Designing a minibinder against a sigma-70 family sigma factor

A tyrosine is the landmark of this site, set in a largely helical surface that mixes leucines with charged side chains. The target is a sigma-70 family RNA polymerase sigma factor from Oscillospiraceae, possibly just one domain of it.

Target sequence: MNITRERVDSLLKGYRKERPTLTVLLEQELSKEMPSRSTAETLDKELSLYSALVESVMKLNSHDRPVVLFHYFSEEHISISDTAAHFDIDPSTVCRILARAKKSLALIMNRNEGT

Starting binder, 69 residues: SRAARRRIRQAERLLSLLEEALERQPDAVIASNLRKVVTVQLGGVGDDAALERLLQRADDAYDEYRRRQ

Predicted complex (target, then binder):
């Protein structure tokens, strides 16, 4: 799989939109004694990259990871300005951190595909 | 905050459901997909230490499932 920084950017931006819709379906599926094979295959197709994304975020360095989690993974949309205020850093520093993190995530996700 | 605690409680509930579902020994495709979807939902926790702990719990459950296969 060839994960680019642009693909990582799309996944990060799409994560918040996709997550709430699937919570109800997931809880229903997990509660079944015999989960549907077709539902499981559909979820895998749609969510495999998001799963890899979450796991890859946890492999980011300790300086970048909290910023990514707060900015992209909070329940609500968080602006660059609000993220900067939260960490008491300049907004340009947040932009630089997020850009570096996207490069790192692309490399991590490409490495993990081989397993 | 109240929102953060709510997300952690939801995540813990999903993990309990995953653990119970995997105990029923579904086929490997279903088990893998359920674990992946739970992993996606855990991302919404937003707290670094909590997310790490919860992801490890999901991995432990999946490893136990594989051991029993």
């Amino acid at each position: 799989m060839n994960i680019t920084r642009e693909r990582v950017d799309s996944l990060l931006k799409g994560y918040r939109k996709e997550r709430p819709t699937l919570t109800v379906l997931l809880e229903q599926e997990l509660s079944k004694e015999m989960p549907s094979r077709s539902t499981a295959e559909t979820l895998d197709k749609e969510l495999s990259l998001y799963s890899a994304l979450v796991e890859s975020v946890m492999k980011l360095n300790s300086h970048d990871r909290p910023v990514v989690l707060f900015h992209y993974f909070s329940e609500e949309h968080i602006s660059i300005s609000d993220t900067a205020a939260h960490f008491d850093i300049d907004p340009s520093t947040v932009c630089r951190i997020l850009a570096r993190a996207k490069k790192s995530l692309a490399l991590i996700m490409n490495r993990n595909e081989g397993t | 905050s109240r929102a953060a605690r709510r997300r952690i409680r939801q995540a813990e509930r999903l993990l309990s459901l995953l653990e119970e579902a995997l105990e029923r020994q579904p086929d490997a495709v279903i088990a893998s997909n359920l674990r992946k979807v739970v992993t996606v939902q855990l991302g919404g926790v937003g707290d670094d230490a909590a997310l790490e702990r919860l992801l490890q719990r999901a991995d432990d459950a999946y490893d136990e499932y594989r051991r029993r296969q």

Every structure and every change in binding described here comes from computation, and none from experiment.

The binder starts with its second helix lying across the target, reaching from A40 and D44 to the tyrosine, Y15, and flanked by its first and third helices. Each round makes one swap in the working design, the best so far.

1. What does L17R do in the binder's first helix, where the leucine rests on the target's L30? Result: a large predicted gain, and the swap enters the working design. Arginine keeps the L30 contact and adds a salt bridge to the target's E27. Its long hydrocarbon stem and charged tip probably suit a spot where a leucine and an acid sit together.

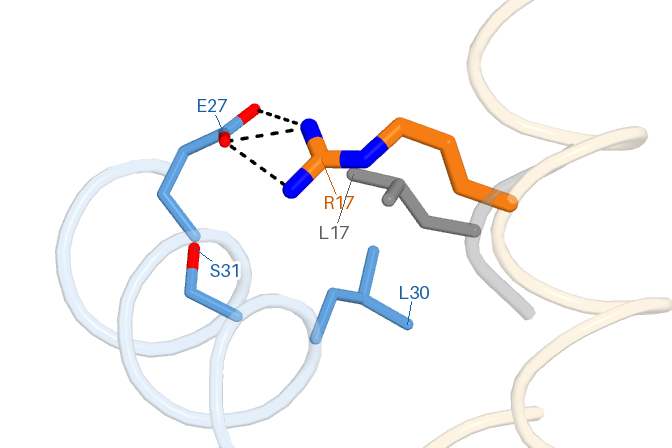
L17R beside the target's E27, L30 and S31, with the old side chain gray, the new one orange and target residues blue. Here and below, any dashes link polar atoms that lie close in one sampled model; the text follows the consensus of the predictions, so the two can differ.

2. Does shape matter at the binder's L55, which leans from the third helix onto the target's M58? The swap is L55I. Result: it is predicted to be tolerated, but is not kept. Isoleucine only grazes the target's V54 and M58, suggesting that close packing here contributes little.

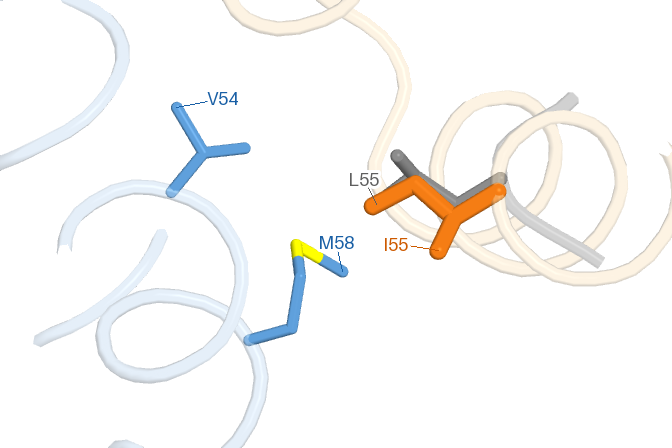
L55I with the target's V54 and M58.

3. The binder's T39, in the second helix, sits against the target's S51, V54 and E55. How does T39R fare? Result: the predicted effect is strongly negative, and threonine stays. Arginine hydrogen-bonds to S51 and forms a salt bridge with E55, but gives up V54. A compact fit may be worth more here than a charge pair.

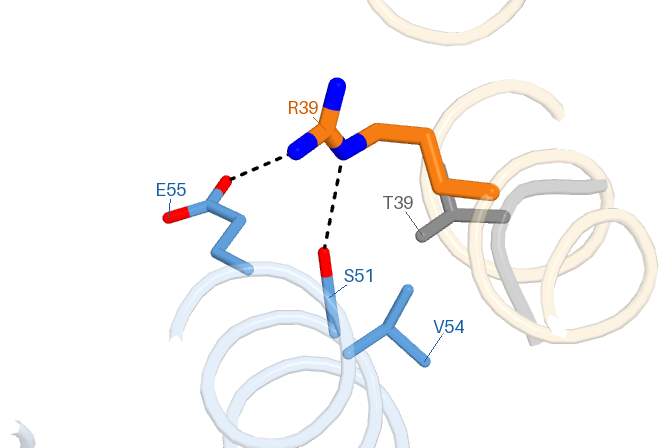
T39R with the target's S51, V54 and E55.

4. Can Q10E matter, when this first-helix glutamine has no lasting contact with the target? Result: the swap is predicted to boost binding and is carried forward. Glutamate has no lasting contact either, although the binder's V29, V37 and L55 gain packing on the target's R37, L22 and V54, respectively. Any benefit seems indirect, and the contacts leave its cause unclear.

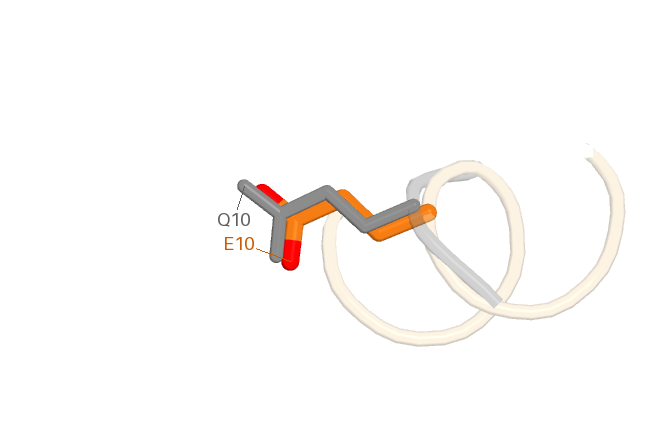
Q10E, with no target residue near enough to draw.

5. The binder's V40, in the second helix, nestles among the target's Y15, L22, Y50 and S51, and its backbone hydrogen-bonds to Y15. What follows from V40Q? Result: a large predicted loss, so valine remains. The variant cannot be placed on the target with confidence. A polar amide is probably a poor match for this mostly nonpolar pocket.

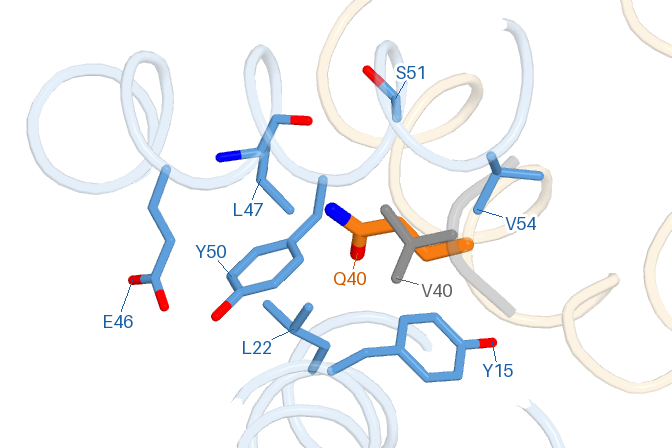
V40Q laid onto the earlier design's pose, among target residues including Y15, L22, Y50 and S51.

6. What about Q25S, at a binder loop position that makes no persistent target contact? Result: the predicted effect is neutral, and the working design is unchanged. Serine also stays clear of the target, so the trade of one polar side chain for another probably goes unnoticed.

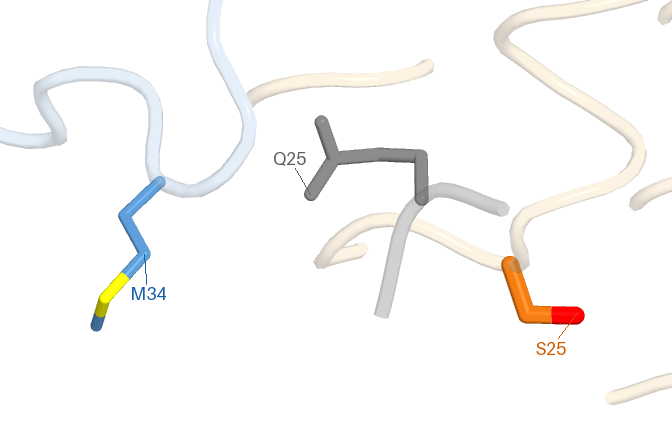
Q25S near the target's M34.

7. The binder's A49, in the third helix, also has no regular partner on the target. What does A49E bring? Result: no real predicted gain or loss, and the swap is set aside. Glutamate finds no partner, and the contacts that come and go elsewhere appear to balance out.

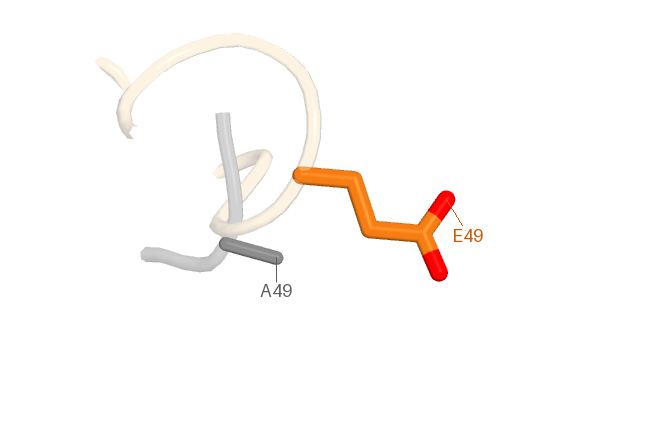
A49E, with no target residue within drawing range.

8. Returning to the binder's V40, held among the target's Y15, L22, Y50 and S51, what happens with V40W? Result: it is predicted to diminish binding and is dropped. Tryptophan keeps the backbone bond to Y15 and reaches the target's R19, T23, L26 and L47, but the pose shifts and the binder's R17 loses its bridge to E27. Together with the glutamine, this suggests a pocket that prefers something both nonpolar and modest in size.

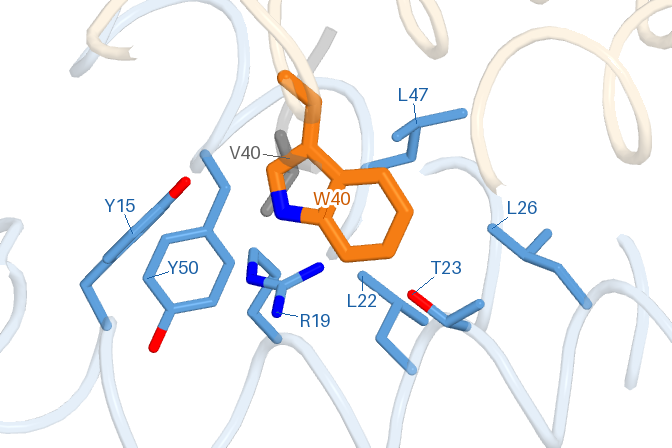
V40W among target residues including Y15, R19, L26, L47 and Y50.

9. The binder's K36, in the second helix, forms a salt bridge with the target's D44, hydrogen-bonds to S48 and lies along L47 and S51. What is the effect of K36G? Result: it is predicted to be severely damaging, and lysine is retained. Glycine manages only a faint touch on S51. Losing the lysine's contacts is the likely cause, and glycine may also loosen the helix.

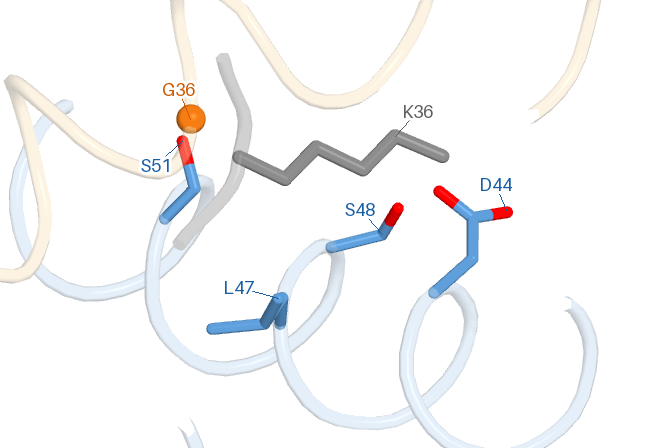
K36G with the target's D44, L47, S48 and S51.

10. In the loop before the second helix, the binder's D27 lies against the target's R37 and pairs with its charge. How does D27P turn out? Result: a large predicted loss, and the swap is discarded. Proline settles on the target's P35 and A40, the pose moves, and the binder's N33 loses its hydrogen bond to A40's backbone. The missing charge, a stiffened loop or both could be responsible.

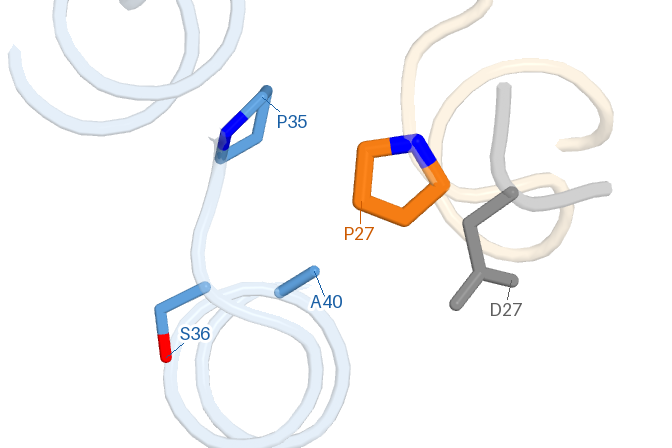
D27P with the target's P35, S36 and A40, the old binder laid onto the new pose.

11. The binder's R17 pairs with the target's E27 and rests on L30. What changes with R17K? Result: lysine is predicted to be tolerated, with no advantage, so arginine stays. The pose shifts and the L30 contact goes, but the salt bridge survives. Since both basic residues fare alike, positive charge is probably what leucine lacked here.

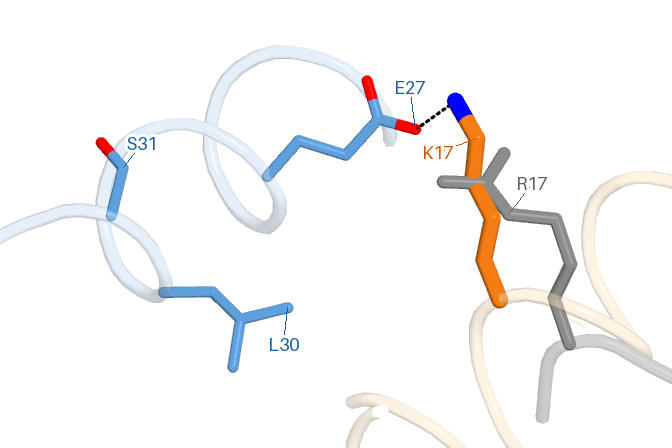
R17K with the target's E27, L30 and S31.

12. The binder's L34, in the second helix, now touches the target's E29. Where does L34Q lead? Result: the predicted effect is sharply negative, and leucine is kept. No reliable pose emerges, which the E29 contact alone hardly explains. Leucine may help hold the binder's helices together or cover nearby nonpolar surface on the target.

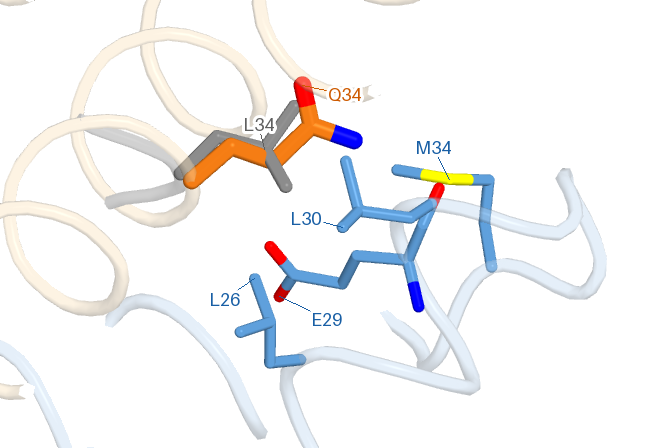
L34Q laid onto the earlier design's pose, with the target's L26, E29, L30 and M34.

13. Consider again the binder's K36, bonded to the target's D44 and S48 and lying on L47 and S51. How does K36L compare? Result: it is predicted to diminish binding greatly and is not adopted. The variant has no dependable pose. Leucine offers hydrocarbon but, like glycine, cannot bond to D44 or S48 through a side chain, which points to lysine's charged tip as the important part.

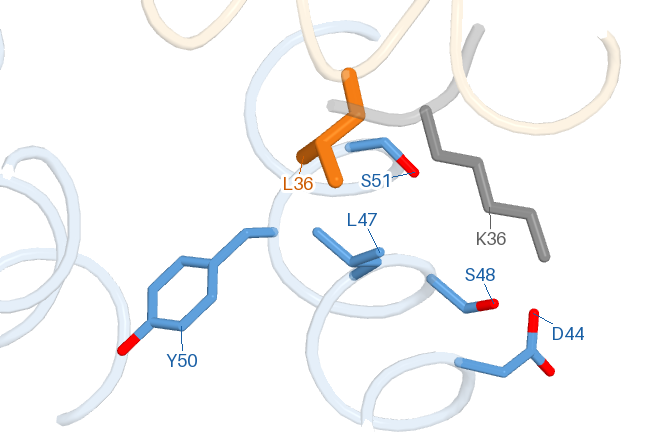
K36L laid onto the earlier design's pose, with target residues including D44, L47, S48 and S51.

14. The binder's A21, in the first helix, just brushes the target's L30. What comes of A21I? Result: a predicted loss, so alanine remains. Isoleucine reaches the target's S31, but the pose shifts, parting the binder's L14 from L26 and R17 from L30. The branched side chain may wedge this helix away.

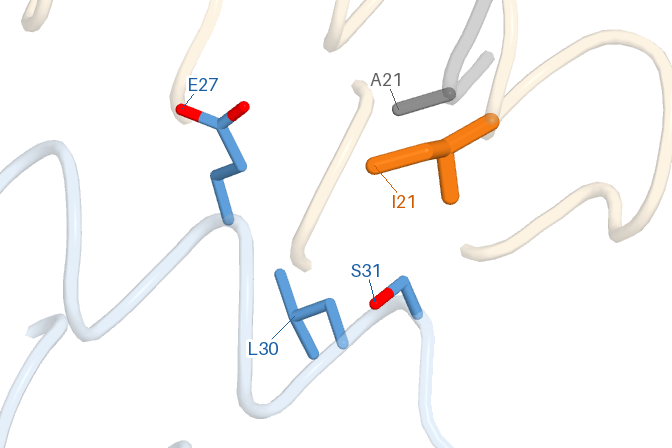
A21I with the target's E27, L30 and S31, the old binder laid onto the new pose.

15. In the loop after the second helix, the binder's G44 has made a backbone hydrogen bond to the target's Y15. What does G44D do? Result: it is predicted to be highly damaging, and glycine stays. Aspartate lacks that bond and scarcely reaches the target's R19, while the binder's N33 and K36 come off L47. The turn may need a backbone shape that glycine adopts most easily.

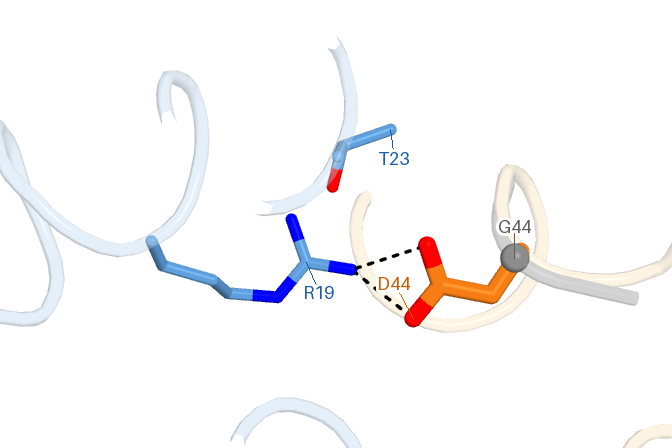
G44D with the target's R19 and T23, the old binder laid onto the new pose.

16. The binder's N33, in the second helix, hydrogen-bonds to the backbone of the target's A40 and touches A40 and L47. What is the verdict on N33M? Result: it is predicted to be advantageous and joins the working design. Methionine gives up the hydrogen bond but lies against the target's L26, A40, L43, D44 and L47. A flexible nonpolar chain probably fills this leucine-lined hollow better than a short amide.

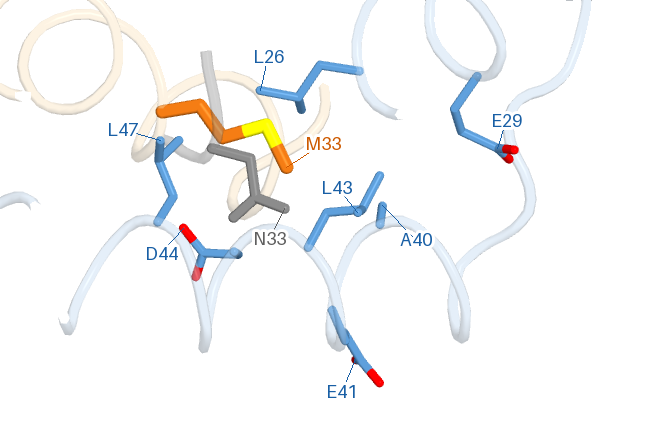
N33M among target residues including L26, A40, L43, D44 and L47.

17. The binder's G43, also in the loop after the second helix, hydrogen-bonds to the target's Y15 through its backbone. What happens with G43A? Result: the predicted effect is about neutral, and the swap is not kept. Alanine packs against the target's Y15, V54 and F73, which may offset the loss of that bond.

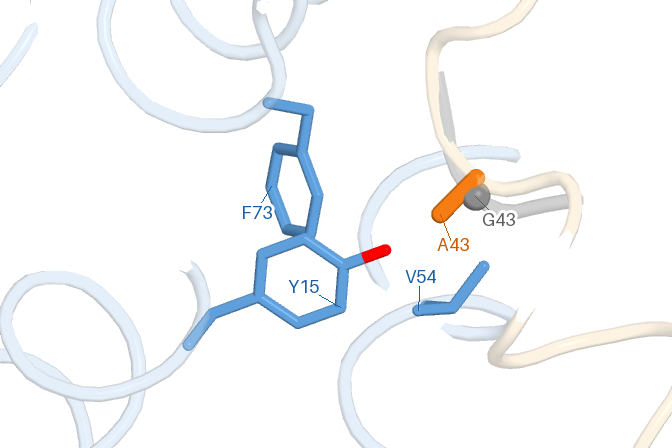
G43A with the target's Y15, V54 and F73.

The best design overall carries L17R, Q10E and N33M. It has a confidently modelled interface and shows a large predicted gain over the start.

Final binder: SRAARRRIREAERLLSRLEEALERQPDAVIASMLRKVVTVQLGGVGDDAALERLLQRADDAYDEYRRRQ

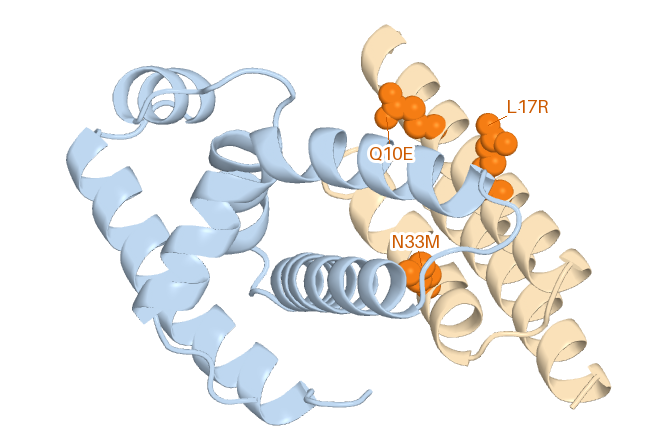
The final complex, with the target pale blue, the binder pale orange and the side chains that differ from the start as orange spheres.

What does this target want from a binder? The predictions favor an interface carried by the second helix: methionine at 33 among the target's L26, L43 and L47, leucine at 34, lysine at 36 for D44 and S48, compact threonine at 39 against V54, and a small nonpolar residue at 40 beside Y15 and Y50.

On the first helix, they favor a positive charge at 17 near the target's E27, alanine at 21 and glutamate at 10. In the final model, that glutamate pairs with the target's R19, and the binder's R13 takes over the bridge to E27. In the loops, aspartate at 27 and glycine at 44 are preferred, while positions 25, 43, 49 and 55 each accept the one alternative tried.

The predictions argue against extra bulk at 21, 39 or 40, a polar amide at 34 or 40, removal of the charge at 36, proline at 27 and aspartate at 44. Added contacts are a poor guide when they come with a displaced pose.